# Variants of a minibinder against CapF

An isoleucine on an exposed β-strand sits at the heart of this site on a bacterial capsular polysaccharide assembling protein, one containing the CapF C-terminal domain. The structures, and the effect of each swap, are computed predictions rather than measurements.

Target sequence: MRGNKPMKSVVEWISPKQDERGSVWEPLSAERLQDQRNVHIVMTEPGKIRGNHFHREGVETIAVYGPALVRIREGESIADIVIPDGRVLRLIIPPGVSHAIKNTGVRPNLLVAFNTTRHDPQVPDTVRDILLRD

Starting binder, 63 residues: MTDEERDLLFDPDNATLPAFREFAHRLFRRLGISVQVDMEGASPDELRALAATIGRLLARYRQ

Here is the predicted structure of the unmutated complex.
Amino acid sequence: MRGNKPMKSVVEWISPKQDERGSVWEPLSAERLQDQRNVHIVMTEPGKIRGNHFHREGVETIAVYGPALVRIREGESIADIVIPDGRVLRLIIPPGVSHAIKNTGVRPNLLVAFNTTRHDPQVPDTVRDILLRD
Amino acid sequence: MTDEERDLLFDPDNATLPAFREFAHRLFRRLGISVQVDMEGASPDELRALAATIGRLLARYRQ
């Protein structure tokens, strides 16, 4: 039996705004930037999956362009979040919450992931947990 | 404009993936944030838009 209180993911929907330079949106609130140690900026091919893990200590903040499917596991609960085309999901993922993100569209999509832990290959912060296949 | 402020700019007339990687590394390294960029096939417009987004985030942090 775990002694810790379960941590919950935070779901934030972003409606990008347009200006003369294109879409205006915020992948991370600026006050949280000081806690970040790692960022991964990636385009994911159609049908491909990112994640399938949880972090032991890191809090991860992802911004995902739809269309996409996000699956998360919080304790024994599994939830799916469908991101429609034209929408951006910002998800704050606490330690111990497994997550996977699938590009369900027909073009590569953008994902920006901030994490509060440093990358250390000798002491990895990730633990594999397959939520989505293929 | 200070030299520091100039170092934080992205050149919109040279919007290539290598230039974006260098820009992102330069910006985030100043904050102790490591960066990995895997955006093969991104268009110049996508690179410019993302550079502007990152620049605005970091400008707000400095304010």

The binder's strand pairs with that target strand, with Ser34, Gln36 and Asp38 making backbone hydrogen bonds to target Arg37, Val39, Ile41 and Met43. From the binder's second helix, Phe20 rests on target Ile41, and Phe28 on target Val39 and Phe114. Its third helix lies along the target from Val24 to Gln34. This binder is the first working design, and each step is judged against the working design of the moment.

1. Ala49Glu/Ile54Leu, in the binder's third helix, ranks higher and becomes the working design. Ala49 has no stable partner, whereas the longer glutamate reaches target Gly22 and hydrogen-bonds to the backbone of Ser23. Position 54 grazes target Ile41 before and after, and as leucine also brushes Pro27. The new hydrogen bond is a plausible source of the gain, but the two swaps cannot be separated here.

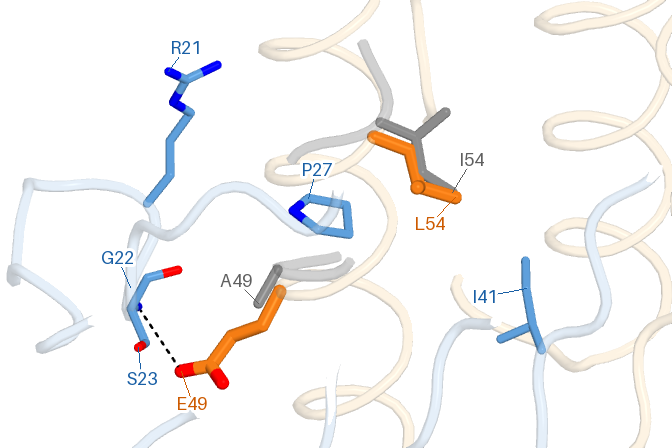
Ala49Glu/Ile54Leu, with old side chains in gray, new ones in orange, and target Arg21, Gly22, Ser23, Pro27 and Ile41 in blue. Only one of the repeated predictions is pictured each time, with dashes for its possible hydrogen bonds; the discussion ignores those that don't recur across predictions.

2. Ile33Asp, in the loop leading into the binder's strand, is predicted to be severely damaging. The isoleucine lies against target Gln36, Arg37, Asn38 and Val39, while with aspartate the binder cannot be placed reliably at all. A short, charged side chain is probably costly to bury beside the target's valine.

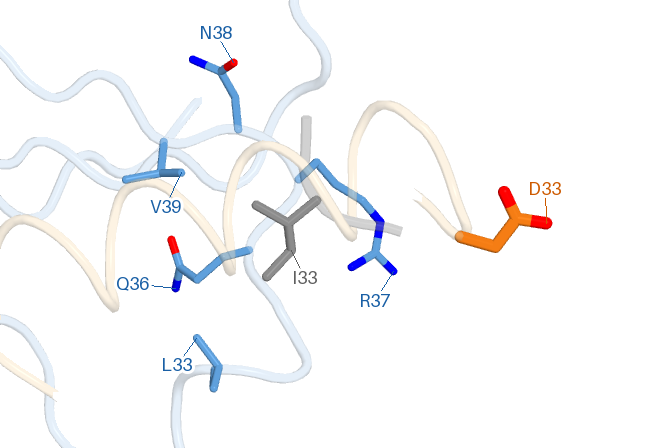
Ile33Asp laid onto the working design's pose, with target Leu33 and Gln36 through Val39.

3. Val35Ile, in the binder's strand, ranks far lower. Both side chains contact target Val39, but further along, binder Met39 loses touch with target Val42. The extra methyl group may crowd the paired strands, though the contacts change too little to explain so large a drop.

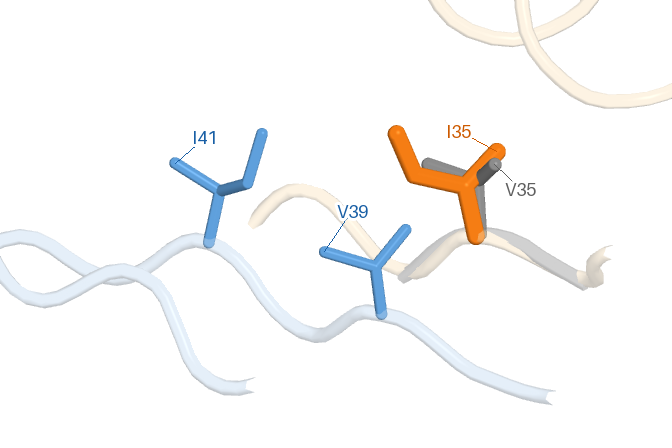
Val35Ile beside target Val39 and Ile41.

4. For Ile33Trp, the predicted effect is negative. The tryptophan keeps the isoleucine's partners, adds target Leu33 and Phe114, and hydrogen-bonds to the backbone of target Gln36. The binder's strand also gains hydrogen bonds to target Asn38 and His119. However, binder Phe28 loses target Phe114, and binder Glu49 and Arg56 come away from target Gly22 and Val24. The bulky indole seems to make its contacts at the expense of existing ones.

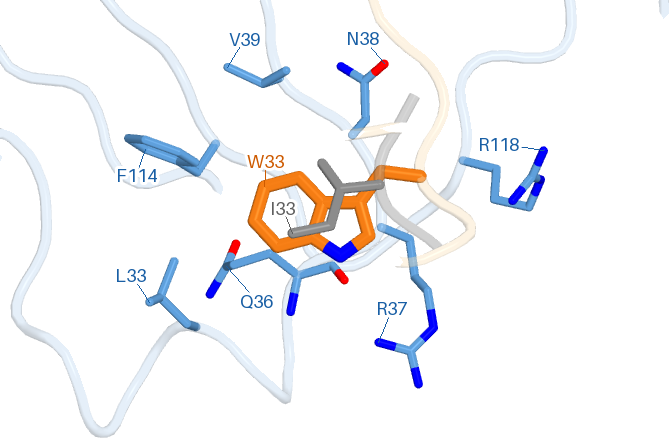
Ile33Trp among target Leu33, Gln36 through Val39, Phe114 and Arg118.

5. Gly32Glu, in the same binder loop, is predicted to be tolerated without benefit, and the working design stays as it is. The glycine backbone hydrogen-bonds to target Arg118, whereas the glutamate only skims Arg37 and Arg118, forming no salt bridge. Binder Gln36 gains contact with target His119 while binder Glu49 loses target Gly22, so small changes may cancel.

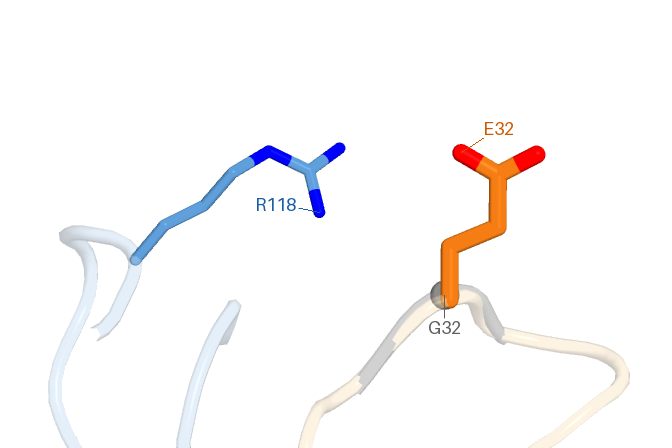
Gly32Glu next to target Arg118.

6. Pro12Tyr, in a loop early in the binder, ranks about level and is not carried forward. The proline makes no lasting contact with the target. Tyrosine lies against target Arg21 and hydrogen-bonds to it, while binder Glu49 trades its contact with target Gly22 for a further hydrogen bond to Ser23. Tyrosine is a natural partner for arginine, yet the pairing brings no clear advantage in this design.

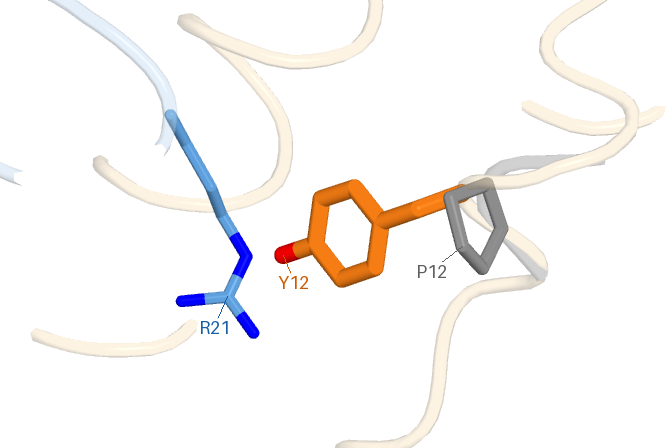
Pro12Tyr with target Arg21.

7. Thr53Tyr/Tyr61Ile, both in the binder's third helix, is predicted to impair binding greatly. Thr53 sits on target Trp25 and Pro27; the tyrosine keeps Pro27, exchanges Trp25 for Glu26 and hydrogen-bonds to the backbone of Leu28. Binder Tyr61 covers target Ala30, Leu33 and Gln34, of which isoleucine retains only Leu33. Between the swaps, binder Arg56, Leu57 and Leu58 lose target Val24, Leu28 and Leu33, respectively. This suggests a poorly seated helix, for which either swap could be responsible.

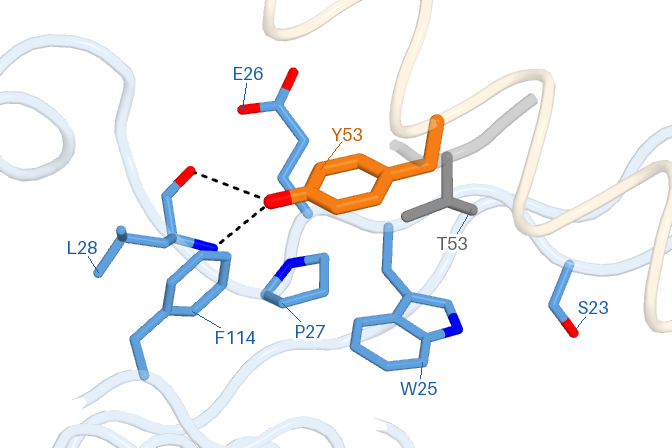
Thr53Tyr with target Ser23, Trp25 through Leu28, and Phe114.

8. Ile33Tyr/Glu49Gln leaves the ranking essentially unchanged, and neither swap is kept. The tyrosine holds the isoleucine's contacts, extends to target Leu33 and Phe114, and hydrogen-bonds to that leucine's backbone. Unlike tryptophan, it leaves binder Phe28 on target Phe114. Binder Gln49, meanwhile, loses the glutamate's hydrogen bond to target Ser23 and only brushes that loop. A gain may offset a loss, or both swaps may be nearly neutral.

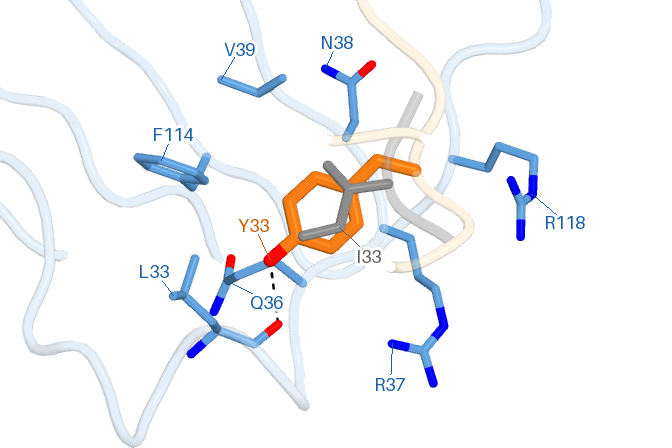
Ile33Tyr among target Leu33, Gln36 through Val39, Phe114 and Arg118.

9. Val37Ile, in the binder's strand, has a neutral predicted effect and is set aside. Valine scarcely reaches target Ile41, while isoleucine settles against it, and neighbouring binder Gln36 picks up hydrogen bonds to target Asn38 and His119. There appears to be room for an extra methyl group here, in contrast to position 35, but little reward for filling it.

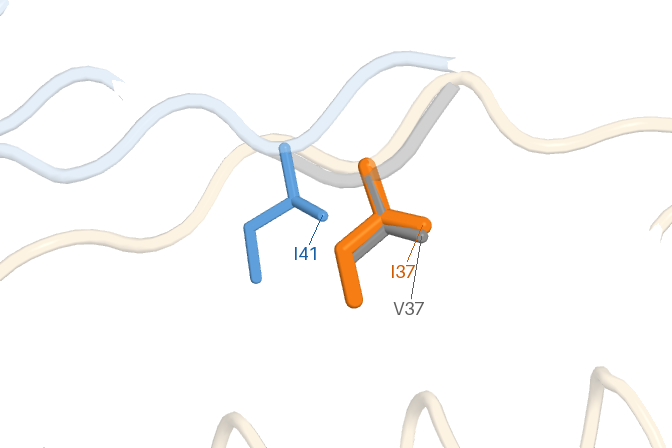
Val37Ile beside target Ile41.

10. Gln36Arg, in the middle of the binder's strand, ranks alongside the working design without replacing it. The backbone hydrogen bonds to target Val39 and Ile41 persist, as does the contact with His40. Arginine also reaches target His119, while binder Ser34 loses its hydrogen bond to target Asn38. This position probably contributes mostly through its main chain.

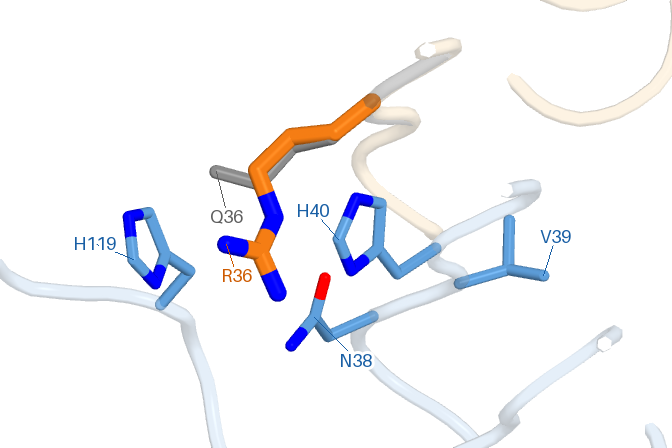
Gln36Arg with target Asn38, Val39, His40 and His119.

11. With Phe20His/Ile33Val, the predicted effect is strongly negative. No dependable arrangement of the complex emerges, so only the old contacts can be read. Histidine puts a polar ring where binder Phe20 meets target Ile41, and valine shortens the side chain lying along target Gln36 through Val39. Both plausibly weaken hydrophobic packing, but their shares are unknown.

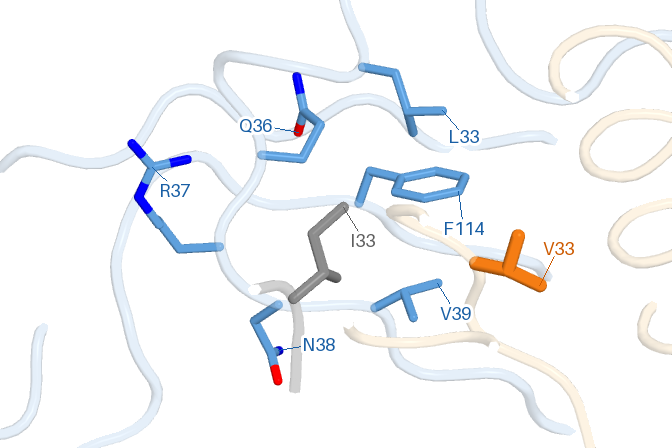
Ile33Val laid onto the working design's pose, with target Leu33, Gln36 through Val39, and Phe114.

12. Gly32Asp is predicted to be tolerated, ranking about the same, and glycine stays. A salt bridge to target Arg118 replaces the glycine's backbone hydrogen bond. Binder Gln36 also engages target His119, and binder Arg56 hydrogen-bonds to the backbone of target Ser23. Surface ion pairs often do little more than repay the cost of shedding water, which may apply here.

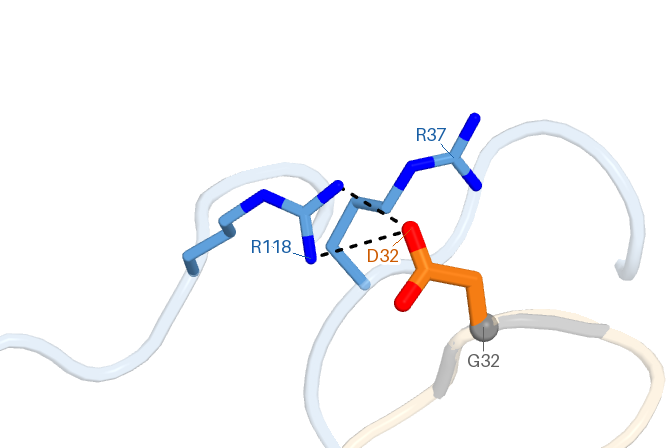
Gly32Asp near target Arg37 and Arg118.

13. Gln36Asn makes no appreciable difference to the ranking and is not retained. The shorter amide still touches target His40, and the backbone still pairs with target Val39 and Ile41. As with arginine, binder Ser34 loses its hydrogen bond to target Asn38. Longer and shorter side chains thus fare alike, supporting a mainly backbone role.

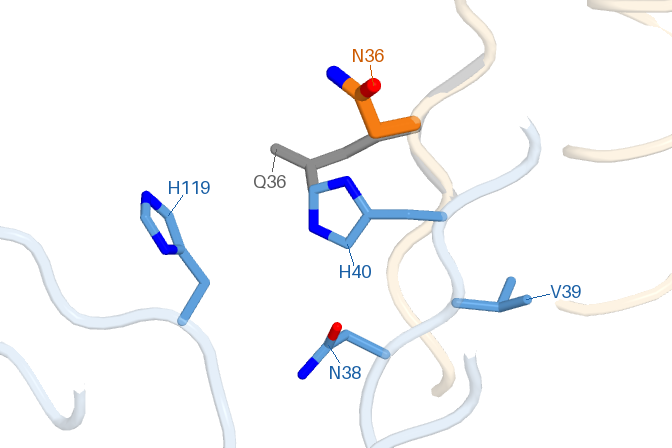
Gln36Asn with target Asn38, Val39, His40 and His119.

14. Met39Trp, in the loop after the binder's strand, is predicted to impair binding severely. Methionine fits against target Ile41, Val42 and Met43, whereas the tryptophan variant finds no well-defined position on the target. A rigid indole presumably cannot follow a surface that the slender, flexible methionine can.

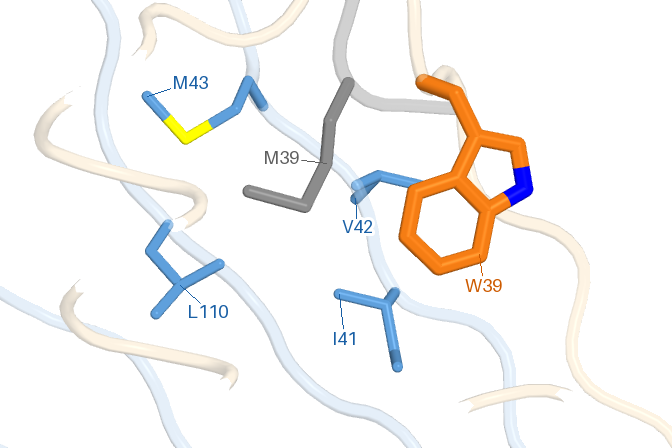
Met39Trp laid onto the working design's pose, with target Ile41, Val42, Met43 and Leu110.

15. Leu50Ala, in the binder's third helix, is predicted to be advantageous and joins the working design. Alanine still contacts target Leu110, as leucine does. Binder Glu46 now reaches target Met43, and binder Gln36 gains target Asn38 and His119, although binder Tyr61 lets go of target Gln34. The smaller side chain may allow this part of the helix to settle closer.

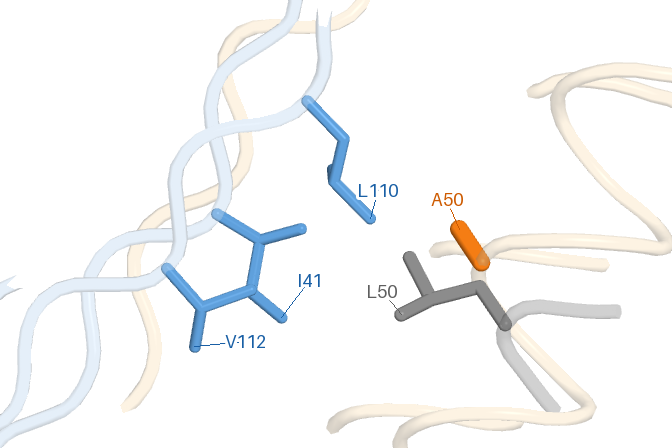
Leu50Ala facing target Ile41, Leu110 and Val112.

16. Phe20Ile/Arg56Val ranks far below the working design. Isoleucine loses the phenylalanine's contact with target Ile41. Valine still touches target Val24 and Glu26, but gives up the arginine's salt bridge to Glu26 while removing a positive charge near target Lys17. Binder Met39 also loses target Ile41 and Val42, and binder Glu49 shifts from target Gly22 toward Trp25 and Leu110. Uncovering Ile41 and losing the ion pair are both credible causes.

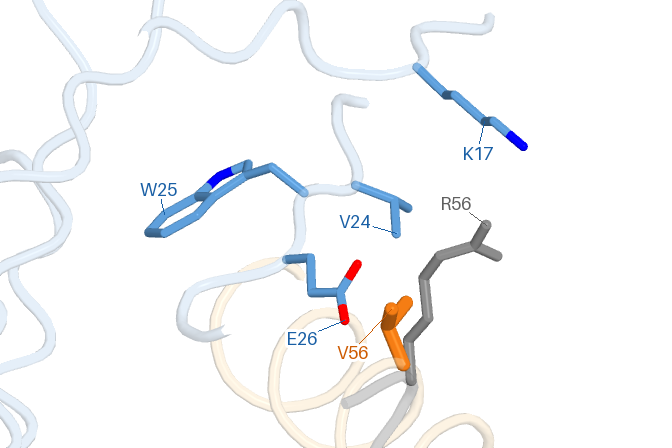
Arg56Val with target Lys17, Val24, Trp25 and Glu26.

17. Pro12Tyr, now made alongside Ala50, is predicted to improve binding and is carried forward. As in step 6, tyrosine lies against target Arg21 and hydrogen-bonds to it, where proline has no steady partner. This time binder Glu49 keeps target Gly22, and binder Ala52 gains target Val24. The backgrounds differ only by Leu50Ala, so that swap may seat the helix in a way that lets the tyrosine contribute.

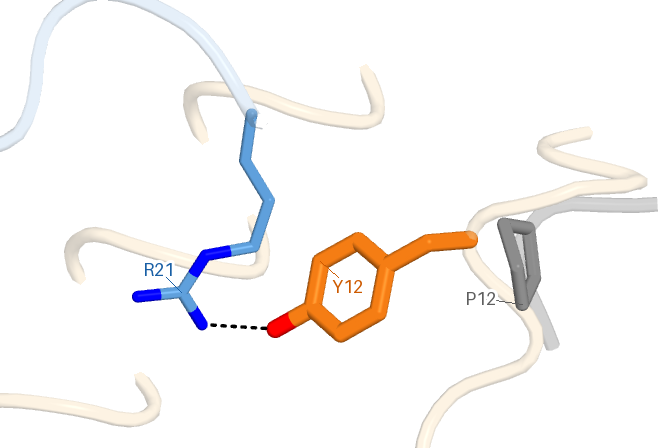
Pro12Tyr beside target Arg21.

The best design overall carries Pro12Tyr/Ala49Glu/Leu50Ala/Ile54Leu. It ranks far higher than the start, and its interface is predicted with confidence.

Final sequence: MTDEERDLLFDYDNATLPAFREFAHRLFRRLGISVQVDMEGASPDELREAAATLGRLLARYRQ

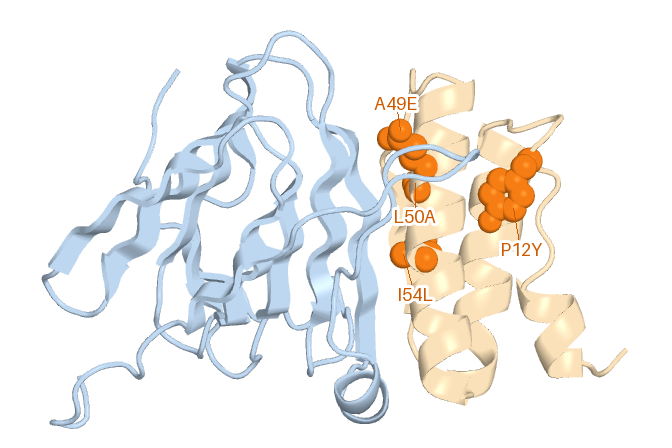
The final complex, with the target in pale blue, the binder in pale orange, and side chains that differ from the start as orange spheres.

The predictions favor a binder strand paired with target Arg37 through Met43 and flanked by closely fitted hydrophobic side chains. On the binder, that means valine rather than isoleucine at 35 and methionine rather than tryptophan at 39. Isoleucine suits 33, where tyrosine appears tolerable but tryptophan and especially aspartate are best avoided. Phe20 is worth keeping over target Ile41, although it is only ever replaced alongside another swap. Binder positions 32, 36 and 37 accept the alternatives tried, with no gain.

Along the binder's third helix, the predictions favor a small residue at 50, facing target Leu110, and Glu49 together with Leu54, the glutamate reaching the backbone of target Ser23. Paired swaps also argue for keeping binder Thr53 on target Trp25 and Pro27, binder Arg56 opposite target Glu26, and binder Tyr61 over target Ala30 and Leu33. With Ala50 in place, they favor a tyrosine at binder position 12 to meet target Arg21.